# Substitutions in a minibinder against a DUF6265 protein

The target is a DUF6265 domain-containing protein from Bacteroidota.

Target sequence: MKKILLSLPAAFLTVLTAQAQQLRASVSDLAFLAGTWTQQHAWGDMEEVWQPPMGNCIVSTFRCVNQGKVVFYEFMVVEQGQQVPELKLRHFNPGSIGWEDKEHPEVLPVTELGKNRVVFSRAGLKLTYERSDPGKLTILLEEENKEKKWDTTRFEMSRKP

Starting binder sequence: MSQFDETGYEFDDETIEALEKASEEDSFDDGANELLELFKEKGLSNFILPFAIPALSHAFDKR

Predicted starting complex, target first:
């Protein structure tokens, strides 16, 4: 009785990963975000302000206003981590009533960086900023829902003078 | 069909239940705070809440 041993070449079992080098980035790489950005949106009028880098951090604020009344705020910092910057974000109801716990902001490290483009992401969430020209900023929010489907929301912001 | 579909974001049933309960408050400010508390109680994502709060605001606009 002959036993036929089928040897699989190791190359067929090796997952070829486009394992990028560990991404290294600094807060100063995100200076392209600086400006005041606005959009008239179905949720209301939106304004997002990005300060220039200072002290190895960036500060950003957001507000959504509907019919003259604030709907919610955001406060964001980008702080230098060991390898990459991290976006740390809190949301507030009117009256500055915070959504996130005292010690647990939303934290999104930089996971992709290109010319005039950055992705902040974690498992189940991606937030992309891209300058398409001097007067435009595209913001793409992607979140995996409970059904394991990705929801995508796109904001096309214009630079406020 | 939910009154909250108008924002174009598709909410799950648990979020719609929270929105419906919050929409029964006397004002948007009270409803927004009730919605926040319901999200905390149910362990719902703070990245859904930026869509839910505007949807609630629109519901109060129609009252």
């Amino acid at each position: 009785m002959k036993k036929i041993l089928l040897s699989l070449p190791a190359a067929f079992l090796t997952v070829l990963t486009a394992q990028a080098q560990q991404l290294r980035a600094s807060v100063s790489d995100l200076a392209f975000l600086a400006g005041t950005w606005t959009q008239q949106h179905a949720w209301g009028d939106m304004e997002e302000v990005w300060q220039p880098p200072m002290g190895n951090c960036i500060v950003s604020t957001f507000r959504c206003v509907n019919q003259g009344k604030v709907v919610f705020y955001e406060f964001m910092v980008v702080e230098q981590g060991q390898q990459v910057p991290e976006l740390k974000l809190r949301h507030f109801n009117p009256g500055s009533i915070g959504w996130e716990d005292k010690e647990h902001p939303e934290v999104l490290p930089v996971t992709e960086l290109g010319k005039n483009r950055v992705v902040f992401s974690r498992a189940g969430l991606k937030l992309t900023y891209e300058r398409s020209d001097p007067g435009k900023l595209t913001i793409l929010l992607e979140e995996e829902n409970k059904e394991k489907k990705w929801d995508t929301t796109r904001f096309e912001m214009s630079r406020k003078p | 069909m939910s009154q909250f579909d108008e924002t174009g974001y598709e909410f799950d049933d648990e979020t719609i239940e929270a929105l419906e309960k919050a929409s029964e408050e006397d004002s948007f400010d009270d409803g927004a705070n009730e919605l926040l508390e319901l999200f905390k109680e149910k362990g719902l994502s703070n990245f859904i809440l930026p869509f839910a709060i505007p949807a609630l605001s629109h519901a109060f606009d129609k009252r």

All structures and changes in binding described here are computed predictions, and none has been checked by experiment.

## Candidate 1: N46L

N46L is predicted to be strongly deleterious. In the starting design, our first incumbent, Asn46 in helix 3 hydrogen bonds to the target's Glu100. Leucine cannot make that bond, which may be why the candidate has no reliably modelled binding mode.

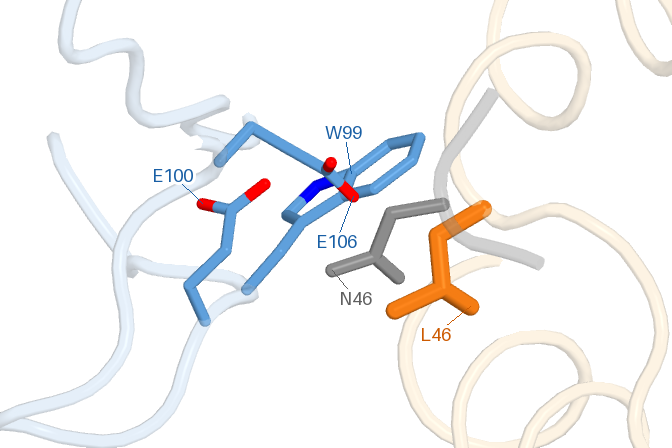
N46L, with the old side chain in gray, the new one in orange, and target Trp99, Glu100 and Glu106 in blue. Only one of the repeated predictions is pictured each time, with dashes for its possible hydrogen bonds; the text follows the consensus of the predictions, so the two can differ.

## Candidate 2: F51P

The calculation disfavors F51P. Phe51 in helix 3 rests against target Trp43, Leu141 and Thr153, while the proline version cannot be placed with confidence. Proline lacks a backbone amide hydrogen, so a second one directly after the binder's Pro50 plausibly disturbs the helix.

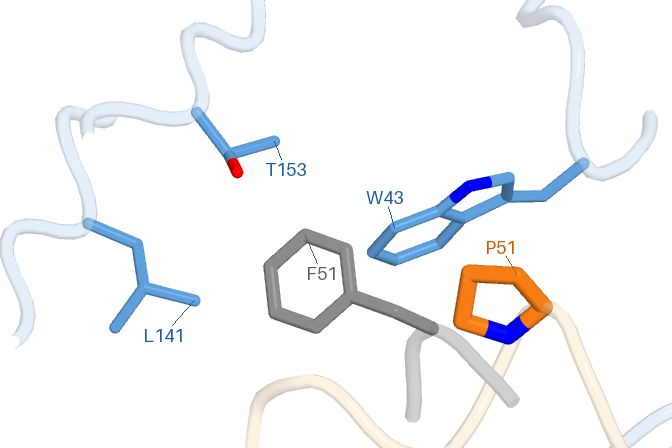
F51P with target Trp43, Leu141 and Thr153.

## Candidate 3: D12F

D12F is predicted to be deleterious. Asp12, in a binder loop, forms a salt bridge with target Lys146. Phenylalanine removes that charge pairing, a likely cost, and the modelled complex becomes uncertain.

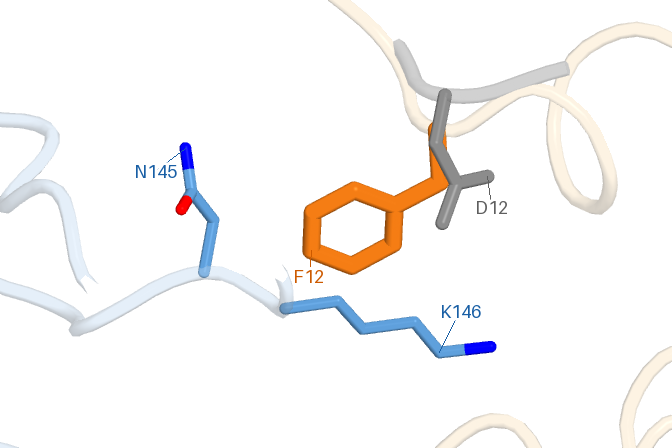
D12F overlaid on the earlier design's pose, with target Asn145 and Lys146.

## Candidate 4: L36P

L36P is heavily disfavored by the calculation. Leu36 in helix 2 lies against target Trp99, and no convincing complex emerges with proline there. The substitution probably both removes a hydrophobic contact and distorts the helix.

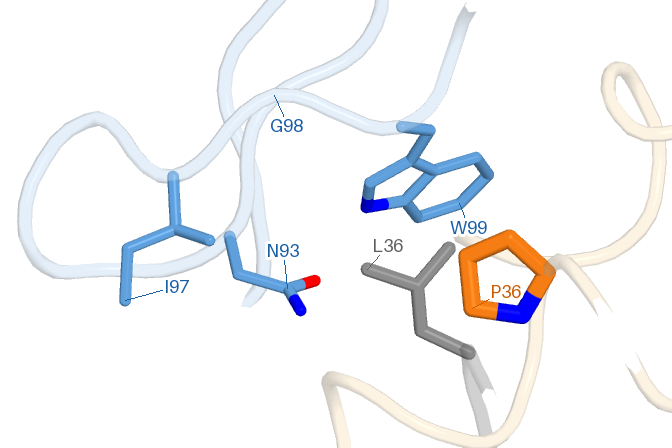
L36P beside target Asn93, Ile97, Gly98 and Trp99.

## Candidate 5: N46M

The prediction for N46M is deleterious, with no dependable placement of the binder. Methionine is more flexible than leucine but equally unable to replace the hydrogen bond to target Glu100. Both results suggest that this position needs a polar donor.

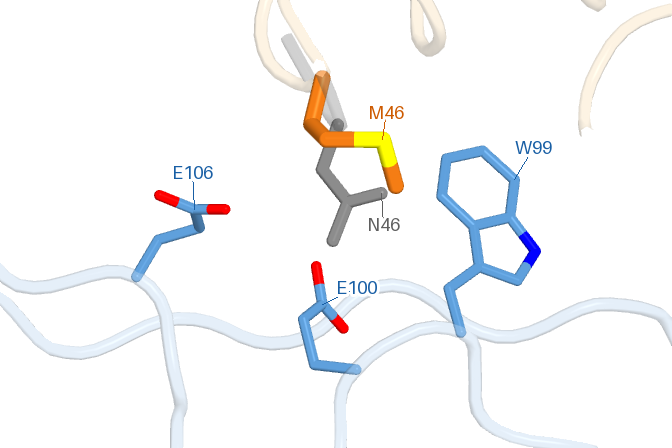
N46M with target Trp99, Glu100 and Glu106.

## Candidate 6: D29S

D29S is predicted to be neutral. Asp29 in helix 2 only grazes target Pro94, and serine makes no lasting contact. A salt bridge appears between binder Asp61 and target Lys69 without a net benefit, so the starting design remains the incumbent.

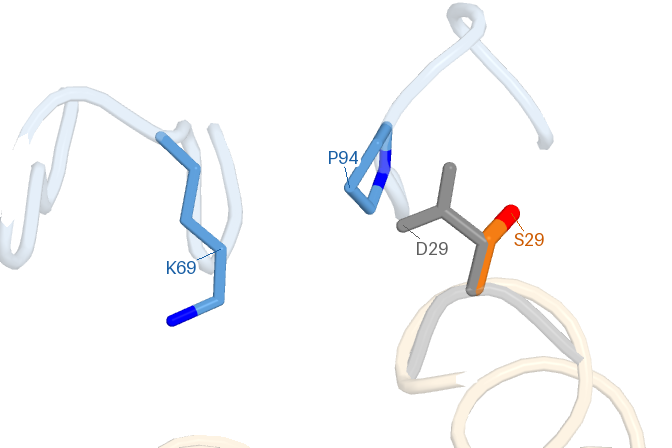
D29S with target Lys69 and Pro94.

## Candidate 7: P50A

The calculation strongly favors P50A. Pro50 in helix 3 contacts target Phe72, His91 and Trp99, and alanine keeps Phe72 and Trp99. Nearby, binder Asn46 now meets target Trp99, and binder Phe47 reaches target Leu141. Removing proline may let the helix settle more regularly against this aromatic surface. P50A is carried forward.

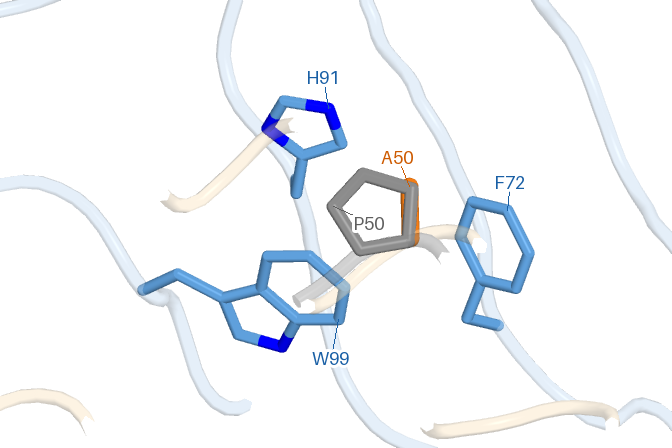
P50A among target Phe72, His91 and Trp99.

## Candidate 8: A32Y

A32Y is predicted to be highly deleterious. Ala32 in helix 2 comes close enough to target Asn93 to hydrogen bond through its own backbone. A tyrosine ring may not fit so tight an approach, although the resulting complex is too uncertain to show this.

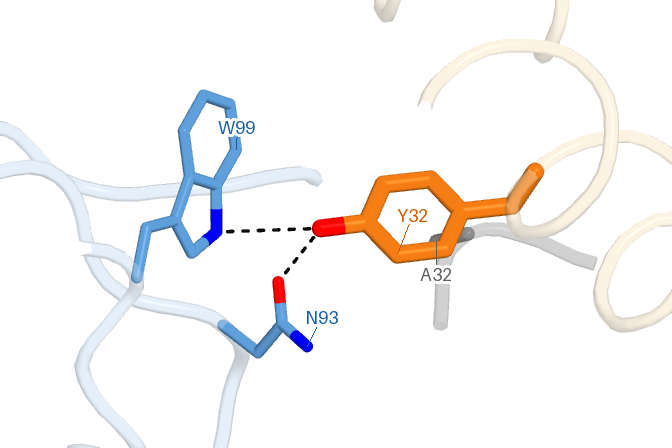
A32Y beside target Asn93 and Trp99.

## Candidate 9: L49A

L49A is disfavored by the calculation. Either side chain at this helix 3 position touches target Trp99. However, binder Ala50 loses its Trp99 contact, and binder Ala32 and Asn33 lose their hydrogen bonds to target Asn93. A new contact between binder His58 and target Trp43 does not compensate. Leucine's bulk seems to support the surrounding interface.

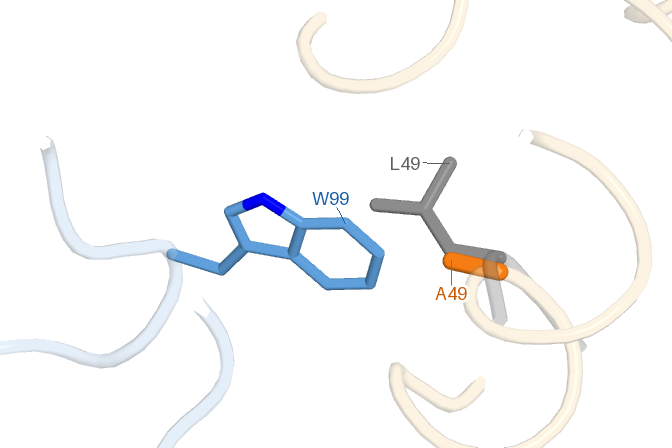
L49A with target Trp99.

## Candidate 10: D61N

D61N comes out neutral in the calculation. Asp61 in helix 3 hydrogen bonds to target Asn66, whereas asparagine merely brushes Asn66 and Gln67. That bond appears to contribute little, and the incumbent keeps aspartate.

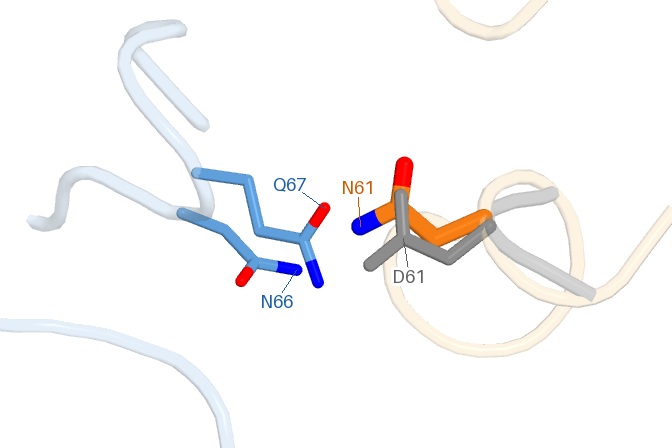
D61N near target Asn66 and Gln67.

## Candidate 11: I53V and P54A

Together, I53V and P54A are predicted to be beneficial. In helix 3, Val53 retains isoleucine's contacts with target Val71, Phe72 and Trp99. Ala54 keeps target Trp43 but gives up proline's contacts with Val71 and Phe72. Binder His58 gains hydrogen bonds to the backbone of target Ala42 and Trp43.

Losing another helical proline could explain the better placement of His58, but neither substitution is tested alone. Both join the incumbent.

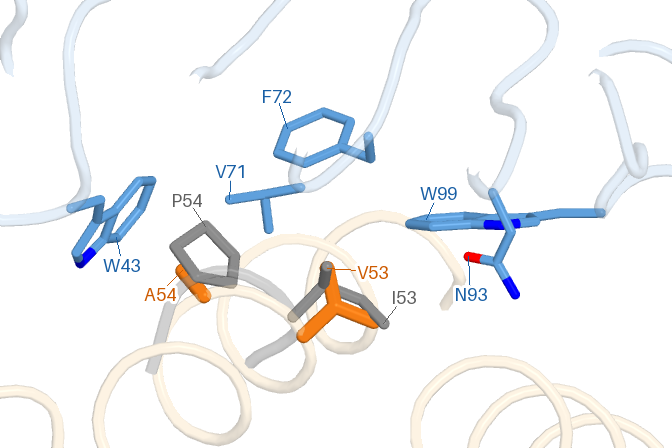
I53V and P54A with target Trp43, Val71, Phe72 and Trp99.

## Candidate 12: F51L

The calculation finds F51L deleterious. The incumbent's Phe51 touches target Leu141 and Thr153, and leucine exchanges these for target Trp43. Its branched shape may fit poorly, though the contacts alone do not settle the cause.

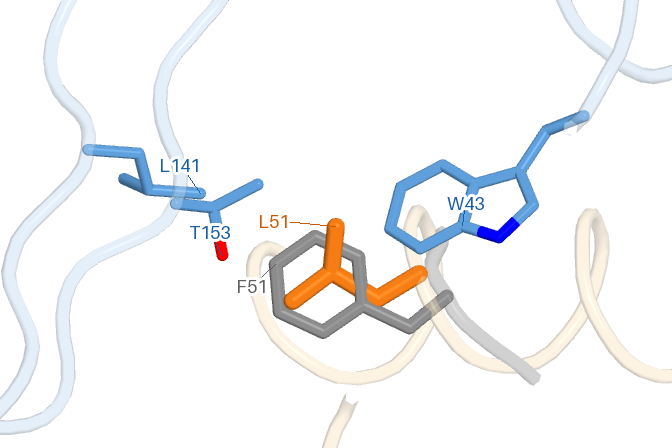
F51L with target Trp43, Leu141 and Thr153.

## Candidate 13: A50S

A50S is predicted to make no appreciable difference. Serine sits against target Phe72 and Trp99 just as alanine does, consistent with the earlier gain coming from the removal of proline. The incumbent keeps Ala50.

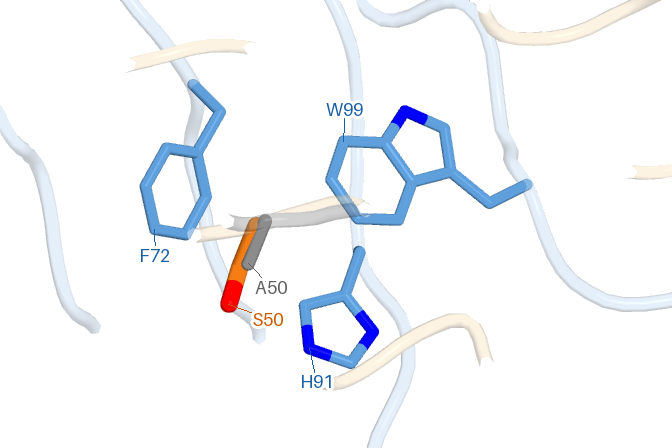
A50S among target Phe72, His91 and Trp99.

## Candidate 14: A32F and F47I

The pair A32F and F47I is strongly disfavored by the calculation. Phe32 leans on target Asn93 and Trp99 in place of alanine's backbone hydrogen bond. In helix 3, Ile47 keeps target Glu106, Leu125 and Leu141, but trades His91 for Leu89 and Leu108.

Binder Tyr9, Phe11 and Glu14 gain contacts, while the binder-to-target pairings Asp12–Lys146, Phe28–Val71 and Asn33–Asn93 disappear. Crowding at position 32 would agree with A32Y, but the share due to F47I is unknown.

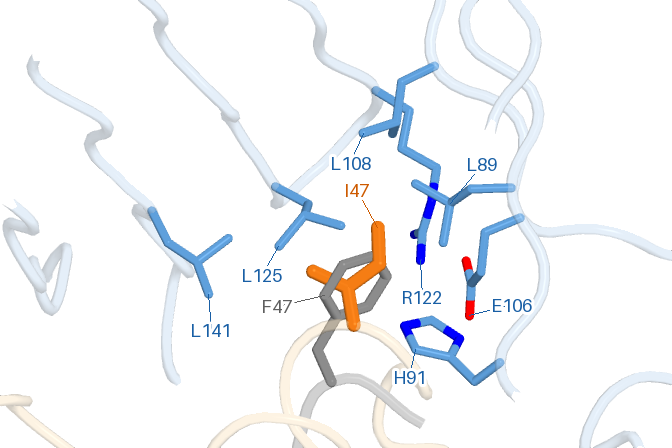
F47I with target Leu89, His91, Glu106, Leu108, Leu125 and Leu141.

## Candidate 15: A50Q and D61S

Combining A50Q with D61S is predicted to be neutral. Gln50 still meets target Phe72 and Trp99, while Ser61 loses the hydrogen bond to target Asn66. Binder Phe28 and Phe47 pick up target Pro94 and Leu89, respectively. Both substituted positions look tolerant, although opposing effects could cancel. Neither change is kept.

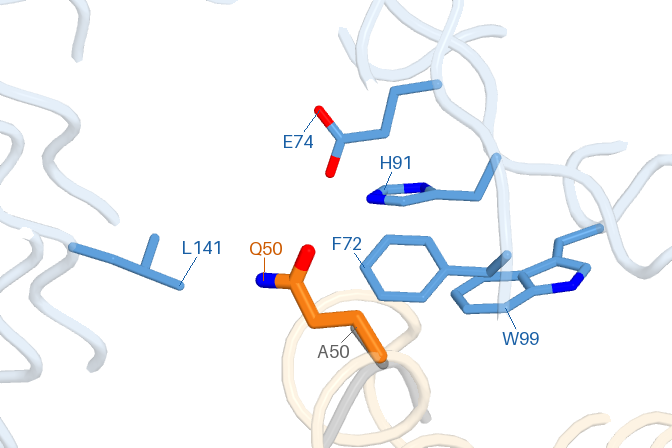
A50Q with target Phe72, Glu74, His91, Trp99 and Leu141.

## Candidate 16: A54Y

The calculation sharply disfavors A54Y. Tyrosine extends beyond alanine's partner, target Trp43, to target Met46 and Cys64. Meanwhile, binder His58 loses its bond to the Trp43 backbone, and binder Asp12 loses its salt bridge to target Lys146. The ring probably gains its contacts by displacing more useful ones.

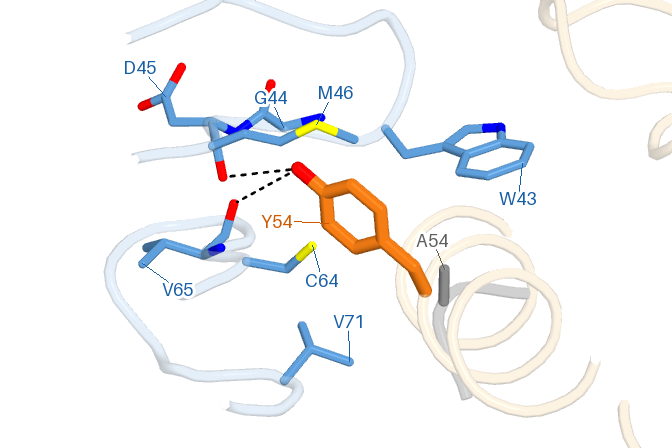
A54Y with target Trp43, Met46 and Cys64.

## Candidate 17: F51A

F51A is predicted to be strongly beneficial. Alanine gives up target Leu141 and Thr153 for Trp43. Binder Ala50 also reaches Trp43, and binder Thr7 meets target Ala42.

Leucine makes the same exchange at position 51 and is disfavored, so touching Trp43 cannot be the whole explanation. A small side chain that, unlike proline, suits a helix may allow a closer fit. This candidate becomes the incumbent.

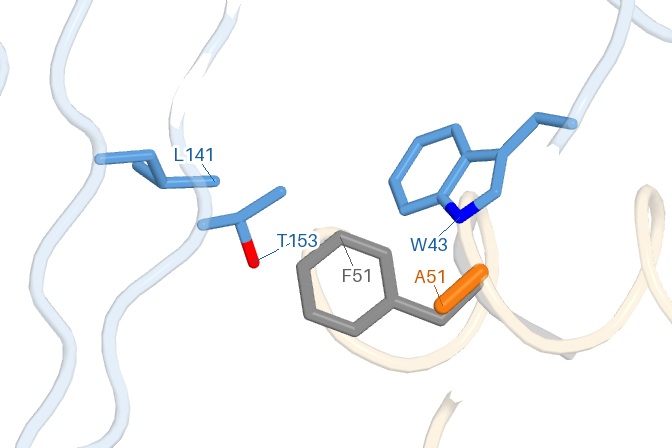
F51A with target Trp43, Leu141 and Thr153.

## Candidate 18: F28Y and A32D

F28Y with A32D is predicted to be severely deleterious. In helix 2, Tyr28 contacts target Pro94 instead of Lys69 and Val71, while Asp32 hydrogen bonds to target Asn93. The binder shifts, gaining contacts with target Leu89, Glu100 and Asp151, but its Thr7 and Tyr9 leave the target's Ala42–Trp43 patch. Either substitution could drive the movement, and neither is kept.

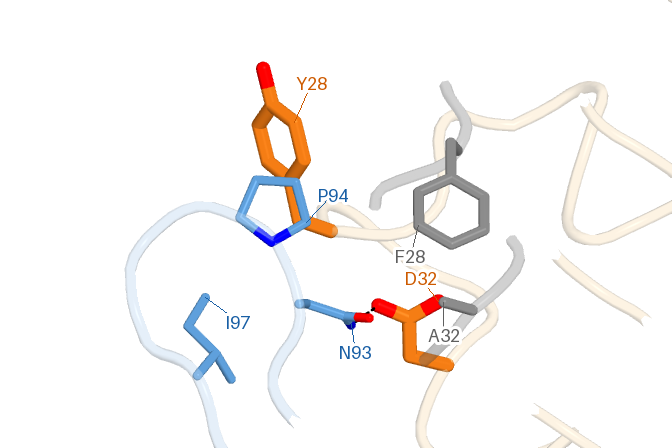
F28Y and A32D, with the old binder overlaid on the new pose, near target Asn93, Pro94 and Ile97.

## The best design and what this target wants

Candidate 17 is the best overall. It carries P50A, F51A, I53V and P54A, and the calculation strongly favors it over the start.

Final binder sequence: MSQFDETGYEFDDETIEALEKASEEDSFDDGANELLELFKEKGLSNFILAAAVAALSHAFDKR

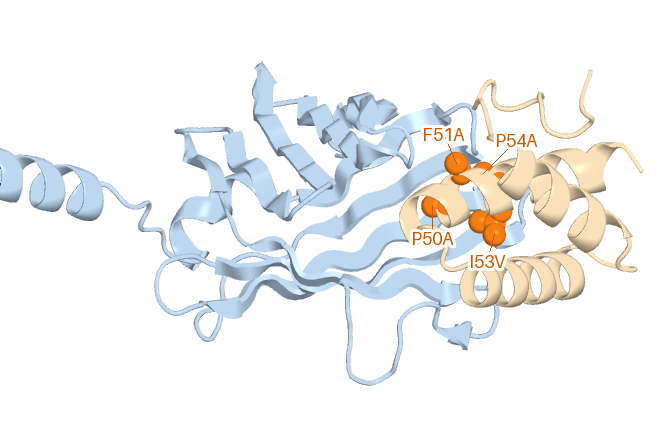
The final complex, with the target pale blue, the binder pale orange and the substituted side chains as orange spheres.

The predictions favor a proline-free helix 3 lying across target Trp43, Val71, Phe72 and Trp99. Alanine is the preferred residue among those tried at binder positions 51 and 54, which face Trp43. Position 50 accepts alanine, serine and apparently glutamine, and valine serves at 53.

Around these, the predictions favor keeping binder Leu36 and Leu49 against target Trp99, a hydrogen bond donor at 46 for target Glu100, and a small residue at 32 beside target Asn93. Binder Phe28, Phe47 and His58 also line the modelled interface, though none is varied alone, while positions 29 and 61 tolerate the polar replacements tried. The changes to avoid, by these calculations, are new helical prolines, hydrophobic replacements for Asn46, trimming Leu49, and bulk at 32, 51 or 54, even where it adds contacts.